# Mutating a helical minibinder against a Pseudomonadota cytochrome c

An arginine at the very end of the chain marks one edge of the binding site on this cytochrome c from Pseudomonadota. The rest of the site comprises a short helical face, a group of histidines and neighboring loops. All structures and changes in binding described here are computed, and none has been confirmed by measurement.

Target sequence: MRLKTHFCTTALIALSASLLACQEPAEPEAPVPGRWYTATQASSGEGLFQAHCASCHGDRAQGLAEDWRKTDADGNYPPPPLNGSAHAWHHPMAVLQRTIVNGGAPVSGVMPGFGETLSEAEVRAVIAYFQSLWADETYARWQEINAR

Starting binder: QLSPAEVFYDTLVLALDNPSAVSEAELDEIERALNAPESGEDVEGYSAQDRRSIKTLKAMLAEVRAQ

Modelled complex:
């Protein structure tokens, strides 16, 4: 003979409360010592570099041409190393960014522009990756050029 | 080590990013170098690639001067 009580339903509100937990913003990751970029920027930049750059510049930015100083049969320079062994460290950050965004066209180079493919943050991440391959001495030279 | 076109491009990009980073004397020097073929001045050190870049670099210089 009779009767259950209605169990309402405080349990449904308890499930909802876990979705309402406020998270404090994470503290910004510190840059790699002596570098402008964080380890996360360099790591995410590696993935972007492999997807967009490595087919021309090599998986470790070593360049693919036998001699990057020599033009090909069409009079074009091949994609150079970006690992610090060629000229990339001579360019300040603003130039590195504009070169990736616009490609080589302003100096009659054949590199495509990536401005419609990569965001500004992603362009910086790609630069962080290949600069992470630079010896400290090369990076320090670049810092002096970049500080102008 | 950098080609002439690369040196000019780097300087003009710096000027677009920060107008105070590049002096008027530097911009005048770039203008003279970019105009040298038309003035009859022999431009030693210009590769075929450098010569192809002149039109674009002149347009960049004009953009710098307009800001």
């Amino acid at each position: 003979m009779r009767l259950k009580t209605h169990f309402c339903t405080t349990a449904l509100i308890a499930l909802s409360a876990s979705l309402l937990a406020c998270q404090e913003p994470a503290e910004p990751e510190a840059p790699v010592p002596g570098r402008w970029y964080t380890a996360t920027q360099a790591s995410s930049g590696e993935g972007l570099f492999q997807a967009h750059c490595a087919s021309c510049h090599g998986d470790r930015a070593q360049g693919l041409a036998e001699d990057w100083r020599k033009t090909d049969a069409d009079g074009n320079y091949p994609p150079p190393p970006l690992n610090g062994s060629a000229h990339a460290w001579h360019h300040p950050m603003a130039v590195l960014q504009r070169t990736i965004v616009n490609g080589g066209a302003p100096v009659s180079g054949v590199m495509p522009g990536f401005g419609e493919t990569l965001s500004e943050a992603e362009v910086r991440a790609v630069i962080a990756y290949f600069q992470s391959l630079w010896a400290d001495e090369t990076y320090a030279r670049w810092q002096e050029i970049n500080a102008r | 080590q950098l080609s002439p076109a690369e040196v000019f491009y780097d300087t003009l990009v710096l000027a677009l990013d920060n107008p105070s980073a590049v002096s008027e004397a530097e911009l005048d020097e770039i203008e003279r170098a970019l105009n040298a073929p038309e003035s009859g001045e022999d431009v030693e050190g210009y590769s075929a690639q450098d010569r192809r870049s002149i039109k674009t670099l002149k347009a960049m210089l004009a953009e710098v001067r307009a800001q």

The binder has 67 residues, and every residue cited with a higher number belongs to the target. Initially, binder L2 lies against the histidines, helix 1 crosses the helical face, E26 on helix 2 pairs with target R148, and helix 3 meets the P106 to S108 loop. Each trial is compared with the incumbent, the best design so far.

## The histidines and the V107 loop

Trial 1 makes D10->N, where the aspartate hydrogen-bonds to target H91 and touches V95. The variant is likely on par with the incumbent, which stays. Asparagine keeps those contacts and adds a hydrogen bond to the H90 backbone, suggesting that the position does not need a charge.

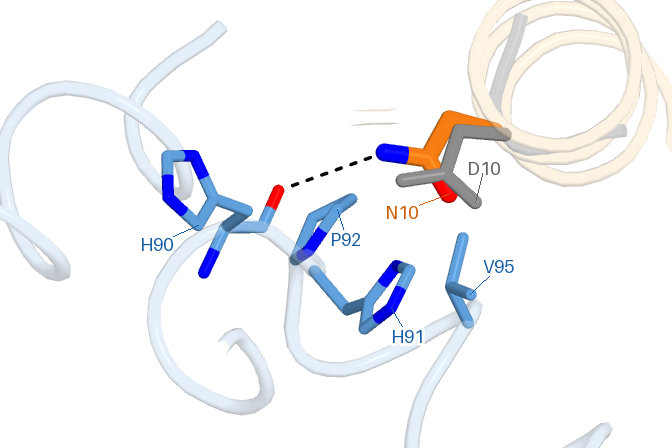
Binder D10->N beside target H90, H91, P92 and V95, with the old side chain gray, the new one orange and target residues blue. These views use one predicted model apiece and draw its polar contacts as dashes; a bond that most other predictions lack is treated as absent in the text.

Trial 2 makes S39->A/S53->A. S39 has no lasting target contact, while S53 touches V107 and hydrogen-bonds to its backbone and to S108. The change greatly increases predicted affinity and becomes the incumbent. A53 keeps only the V107 contact, and A39 stays off the interface. Elsewhere, binder S3, A5 and D10 gain close contacts with target Y77, V107 and H91, respectively. Alanine favors helices and suits a nonpolar neighbor such as valine, which may explain the gain, although neither mutation is tested alone.

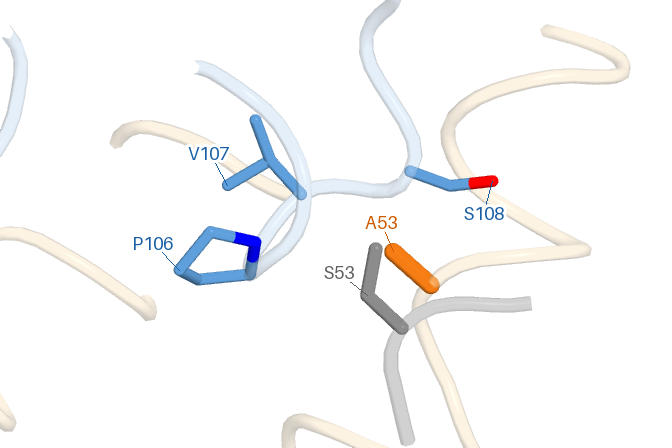
Binder S53->A beside target P106, V107 and S108.

## The helical face and its flanks

Trial 3 makes L14->E, at a leucine that now rests against target R148. The prediction is a large loss in affinity. Despite its complementary charge, glutamate finds no stable partner, and both the E26 salt bridge to R148 and the E6 contact with H91 disappear. A nonpolar side chain here may help position the arginine.

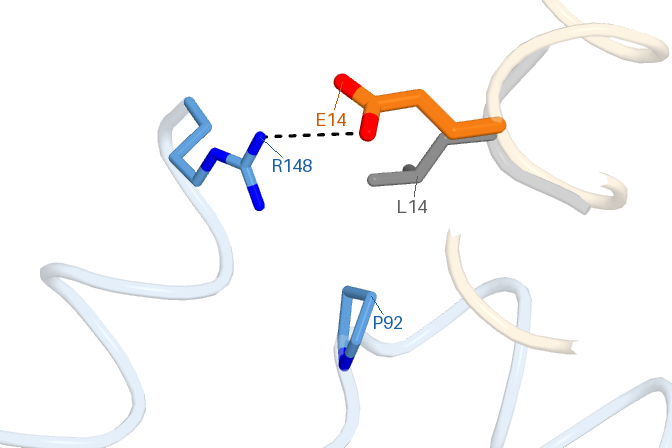
Binder L14->E near target P92 and R148.

Trial 4 makes D10->V/L14->W, replacing the residue against target H91 and V95 and the one against R148. Modelled binding is severely impaired. The binder cannot be placed reliably, so its new contacts are unknown. Valine cannot hydrogen-bond to H91 through its side chain and tryptophan may be too bulky, and either could be responsible.

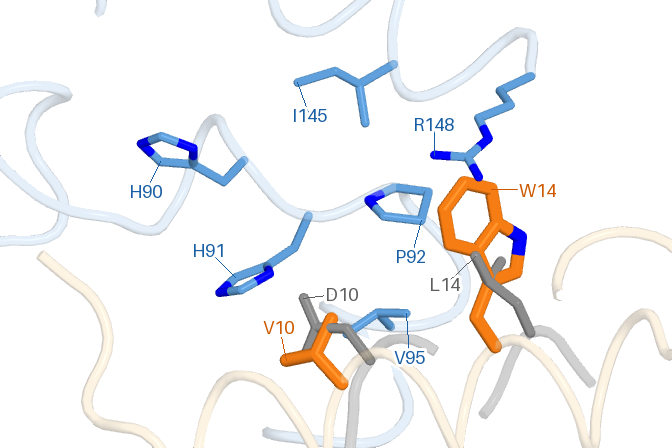
Binder D10->V/L14->W near target H90, H91, P92, V95 and R148.

Trial 5 makes A5->V/E26->K/D50->V. A5 touches target V107, E26 pairs with R148, and D50 hydrogen-bonds to Y77. This is likely a much poorer binder, and no dependable complex emerges. Lysine would bring a positive charge toward R148, and V50 lacks the carboxylate that bonds to Y77, but the effects cannot be separated.

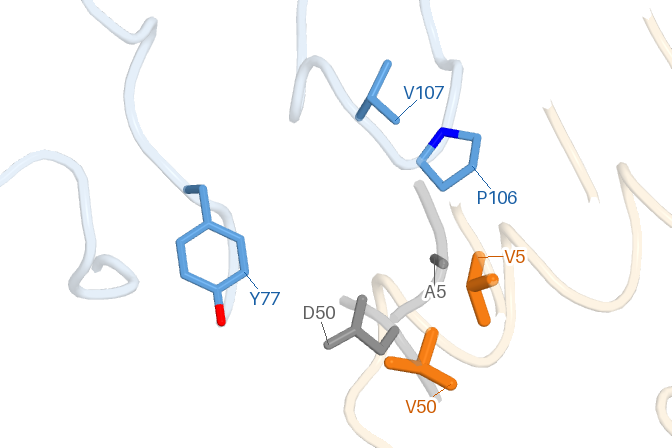
Binder A5->V/D50->V near target Y77, P106 and V107.

Trial 6 makes D17->E, where the aspartate forms a salt bridge with target R98. Predicted affinity increases, and the mutation is carried forward. Glutamate preserves the bridge and also lies against A94. Its extra methylene probably supplies nonpolar contact while keeping the charge within reach of the arginine.

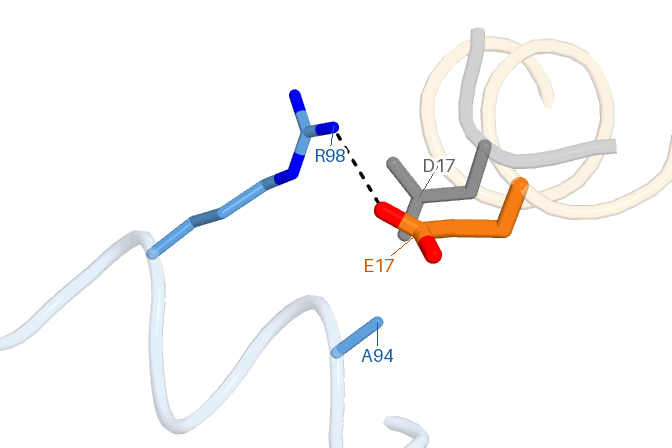
Binder D17->E beside target A94 and R98.

## Polar contacts with the loops and helix

Trial 7 makes D10->T/E17->F/Q49->L. D10 contacts target H91 and V95, and E17 contacts A94 and R98. Q49 hydrogen-bonds to the backbone at G75, Y77 and V107 and lies against Y77 and S108. The computed result is a large loss in affinity, with no trustworthy binding arrangement. F17 cannot form the salt bridge and L49 has no polar side chain, so lost polar pairing is a plausible cause.

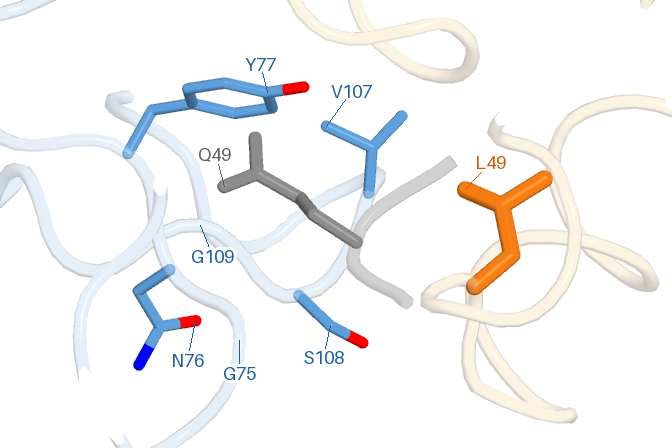
Binder Q49->L near target G75, N76, Y77, V107 and S108.

Trial 8 makes R52->K/A53->M. R52 hydrogen-bonds to target G75, N76 and S108, while A53 touches V107. The pair sharply impairs predicted binding and leaves the binder's position uncertain. Lysine keeps the charge but lacks arginine's broad hydrogen-bonding head, and methionine may crowd a space that accommodates alanine or serine.

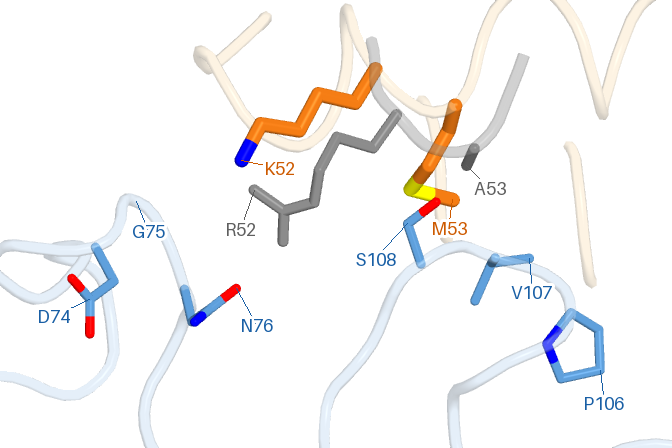
Binder R52->K/A53->M near target G75, N76, V107 and S108.

Trial 9 makes D10->N/I30->L/T56->S. D10 contacts target H91 and V95, I30 is off the interface, and T56 rests against P106. This is likely a better binder, and all three mutations enter the incumbent. N10 hydrogen-bonds to H91 and the H90 backbone but leaves V95. S56 stays against P106 and adds a hydrogen bond to its backbone, while L30 makes no contact. Because D10->N alone was neutral earlier, the other mutations or the combination may account for the gain.

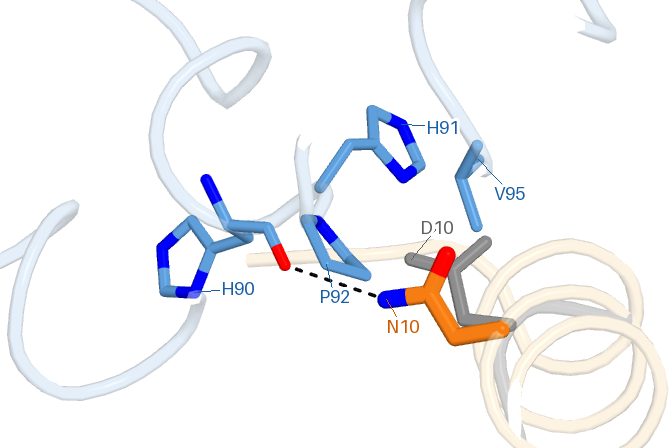
Binder D10->N beside target H90, H91, P92 and V95.

Trial 10 makes E26->N/S56->G, at the partners of target R148 and P106. Predicted affinity falls steeply. Neither new residue holds a target contact, and binder L14 shifts from R148 to P92. Removing the charge and the hydroxyl probably loosens both ends of the interface, and glycine may also weaken helix 3.

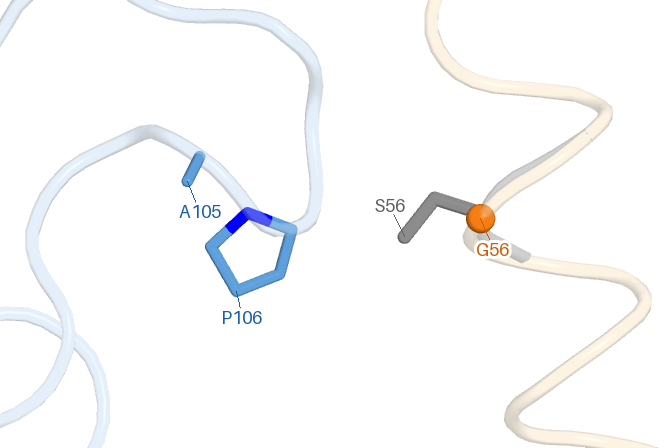
Binder S56->G beside target A105 and P106.

## The binder's N-terminus and first helix

Trial 11 makes A5->V alone, at a residue touching target V107. The model shows essentially no change in affinity, and the incumbent stays. Valine keeps that contact and binder E6 gains one with H87. However, L2 leaves H91, S3 leaves Y77, and S56 loses its hydrogen bond to P106. This tolerance points to the other mutations as the likelier cause of the loss in trial 5.

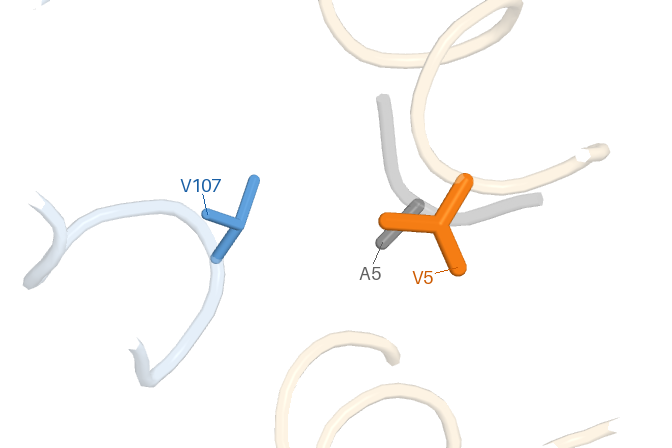
Binder A5->V beside target V107.

Trial 12 makes L2->I/V13->T. L2 lies against target H87, H90 and H91, and V13 against A94, V95 and R98. Modelled binding is greatly impaired. I2 loses H91 and T13 loses A94. The binder's Q1 bond to H87, E6 contact with H91 and N10 bond to H90 also go, while L14 gains P92. Isoleucine's different branching may fit the histidines poorly, and threonine brings a hydroxyl to a largely nonpolar patch.

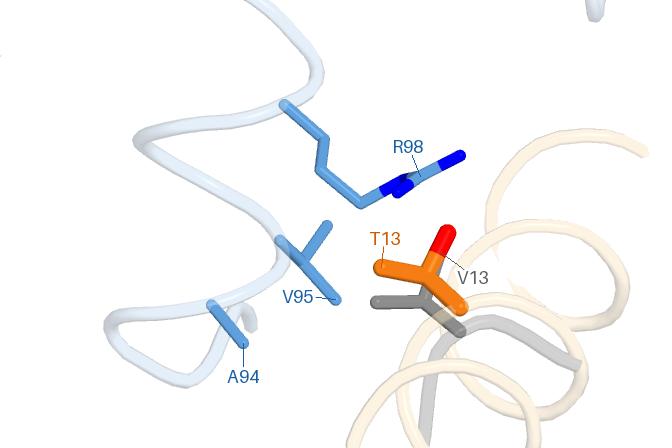
Binder V13->T beside target A94, V95 and R98.

Trial 13 makes L2->I/P37->V, changing the same leucine at the histidines and a proline with no target contact. The variant is likely a poorer binder. I2 touches H87 and H90 and forms a backbone hydrogen bond to H87, but again misses H91. V37 stays off the interface, and binder A5 leaves V107. This fits a preference for leucine, though P37->V could contribute.

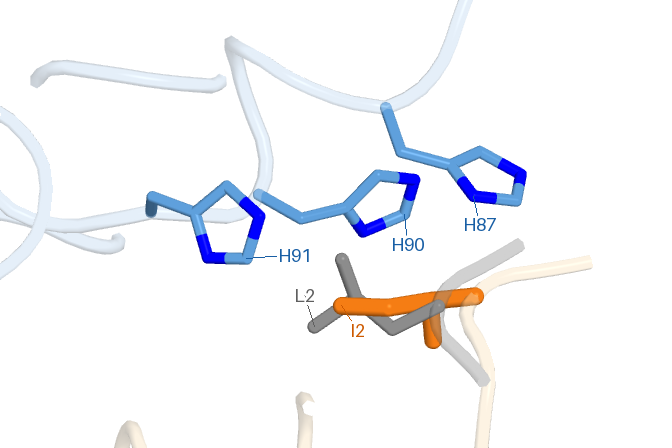
Binder L2->I beside target H87, H90 and H91.

Trial 14 makes L2->I/V13->T/E44->N, combining the histidine and helical-face positions with a loop residue off the interface. Predicted affinity decreases greatly. I2 contacts the target as in trial 13, N44 touches nothing, and binder L14 moves from R148 to P92. T13 retains all of valine's neighbors, so any cost there may come from its polarity.

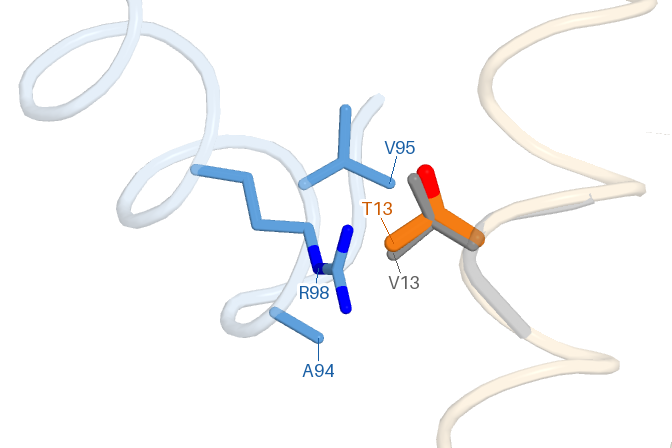
Binder V13->T against target A94, V95 and R98.

Trial 15 makes L2->I/S3->T/V13->T, revisiting the same pair along with a serine that touches target Y77. The prediction is a clear loss in affinity, though smaller than in trials 12 and 14. T3 and T13 keep their predecessors' contacts, and binder L14 gains P92. I2 lies against only H90, with a backbone hydrogen bond to H87. The contacts do not explain the milder loss.

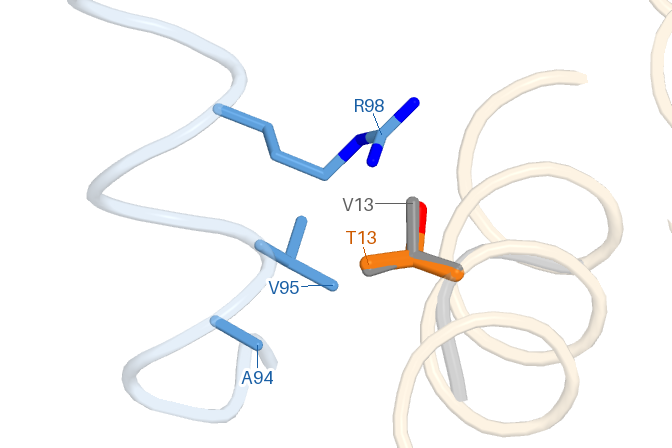
Binder V13->T near target A94, V95 and R98.

## The Y77 loop and the periphery

Trial 16 makes S47->F/R52->H. S47 touches and hydrogen-bonds to target Y77, while R52 bonds to G75, N76 and S108. Computed binding is severely impaired, and no reliable complex results. Phenylalanine replaces a hydroxyl with bulk, and histidine is probably too short to bridge the loops as arginine does.

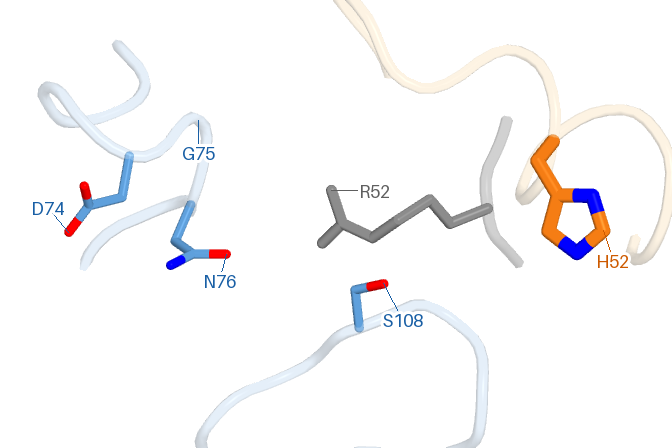
Binder R52->H near target D74, G75, N76 and S108.

Trial 17 makes N18->D/G45->R, at binder loop positions without persistent target contacts. This is likely a much poorer binder. The new residues also make no contact, but D50 loses its hydrogen bond to Y77 and L14 gains P92. These shifts hardly explain so large a loss, though replacing a loop glycine may strain the binder's backbone.

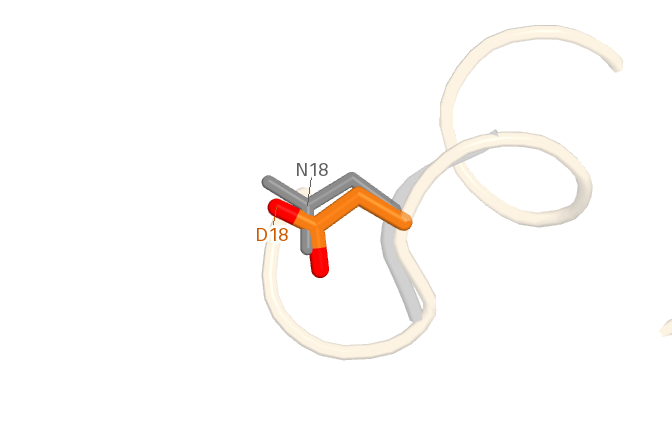
Binder N18->D, with no target residue close enough to be drawn.

## What the target favors

The best design is the incumbent from trial 9, carrying D10->N/D17->E/I30->L/S39->A/S53->A/T56->S. It has a confidently modelled interface and is predicted to bind far better than the starting design.

Final binder: QLSPAEVFYNTLVLALENPSAVSEAELDELERALNAPEAGEDVEGYSAQDRRAIKSLKAMLAEVRAQ

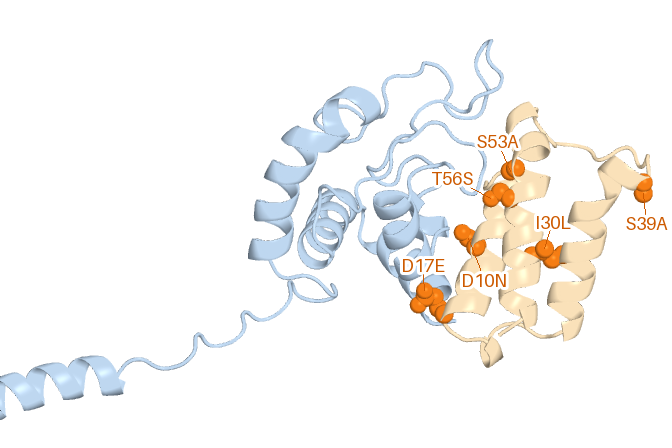
The final complex, with the target pale blue, the binder pale orange and side chains that differ from the start shown as orange spheres.

The predictions favor compact nonpolar contacts flanked by specific polar ones. On the binder, these include L2 at the target histidines, V13 on the helical face, L14 against R148, and A53 with alanine or valine at position 5 against V107. Y9 also covers V95, P106 and V107 but is never varied.

Glutamates at binder positions 17 and 26 complement target R98 and R148, and asparagine or aspartate at position 10 suits H91. Binder S47, Q49, D50 and R52 supply hydrogen bonds around the Y77 and S108 loops, while S56 bonds to the P106 backbone.

The predictions argue against a negative charge at position 14, bulk at 14, 47 or 53, the L2->I/V13->T pairing, replacing R52, and removing the salt bridges or loop hydrogen bonds. Most of these warnings rest on combined mutations, with only L14->E isolated. Changes to the binder's loops also call for caution, even where they do not touch the target.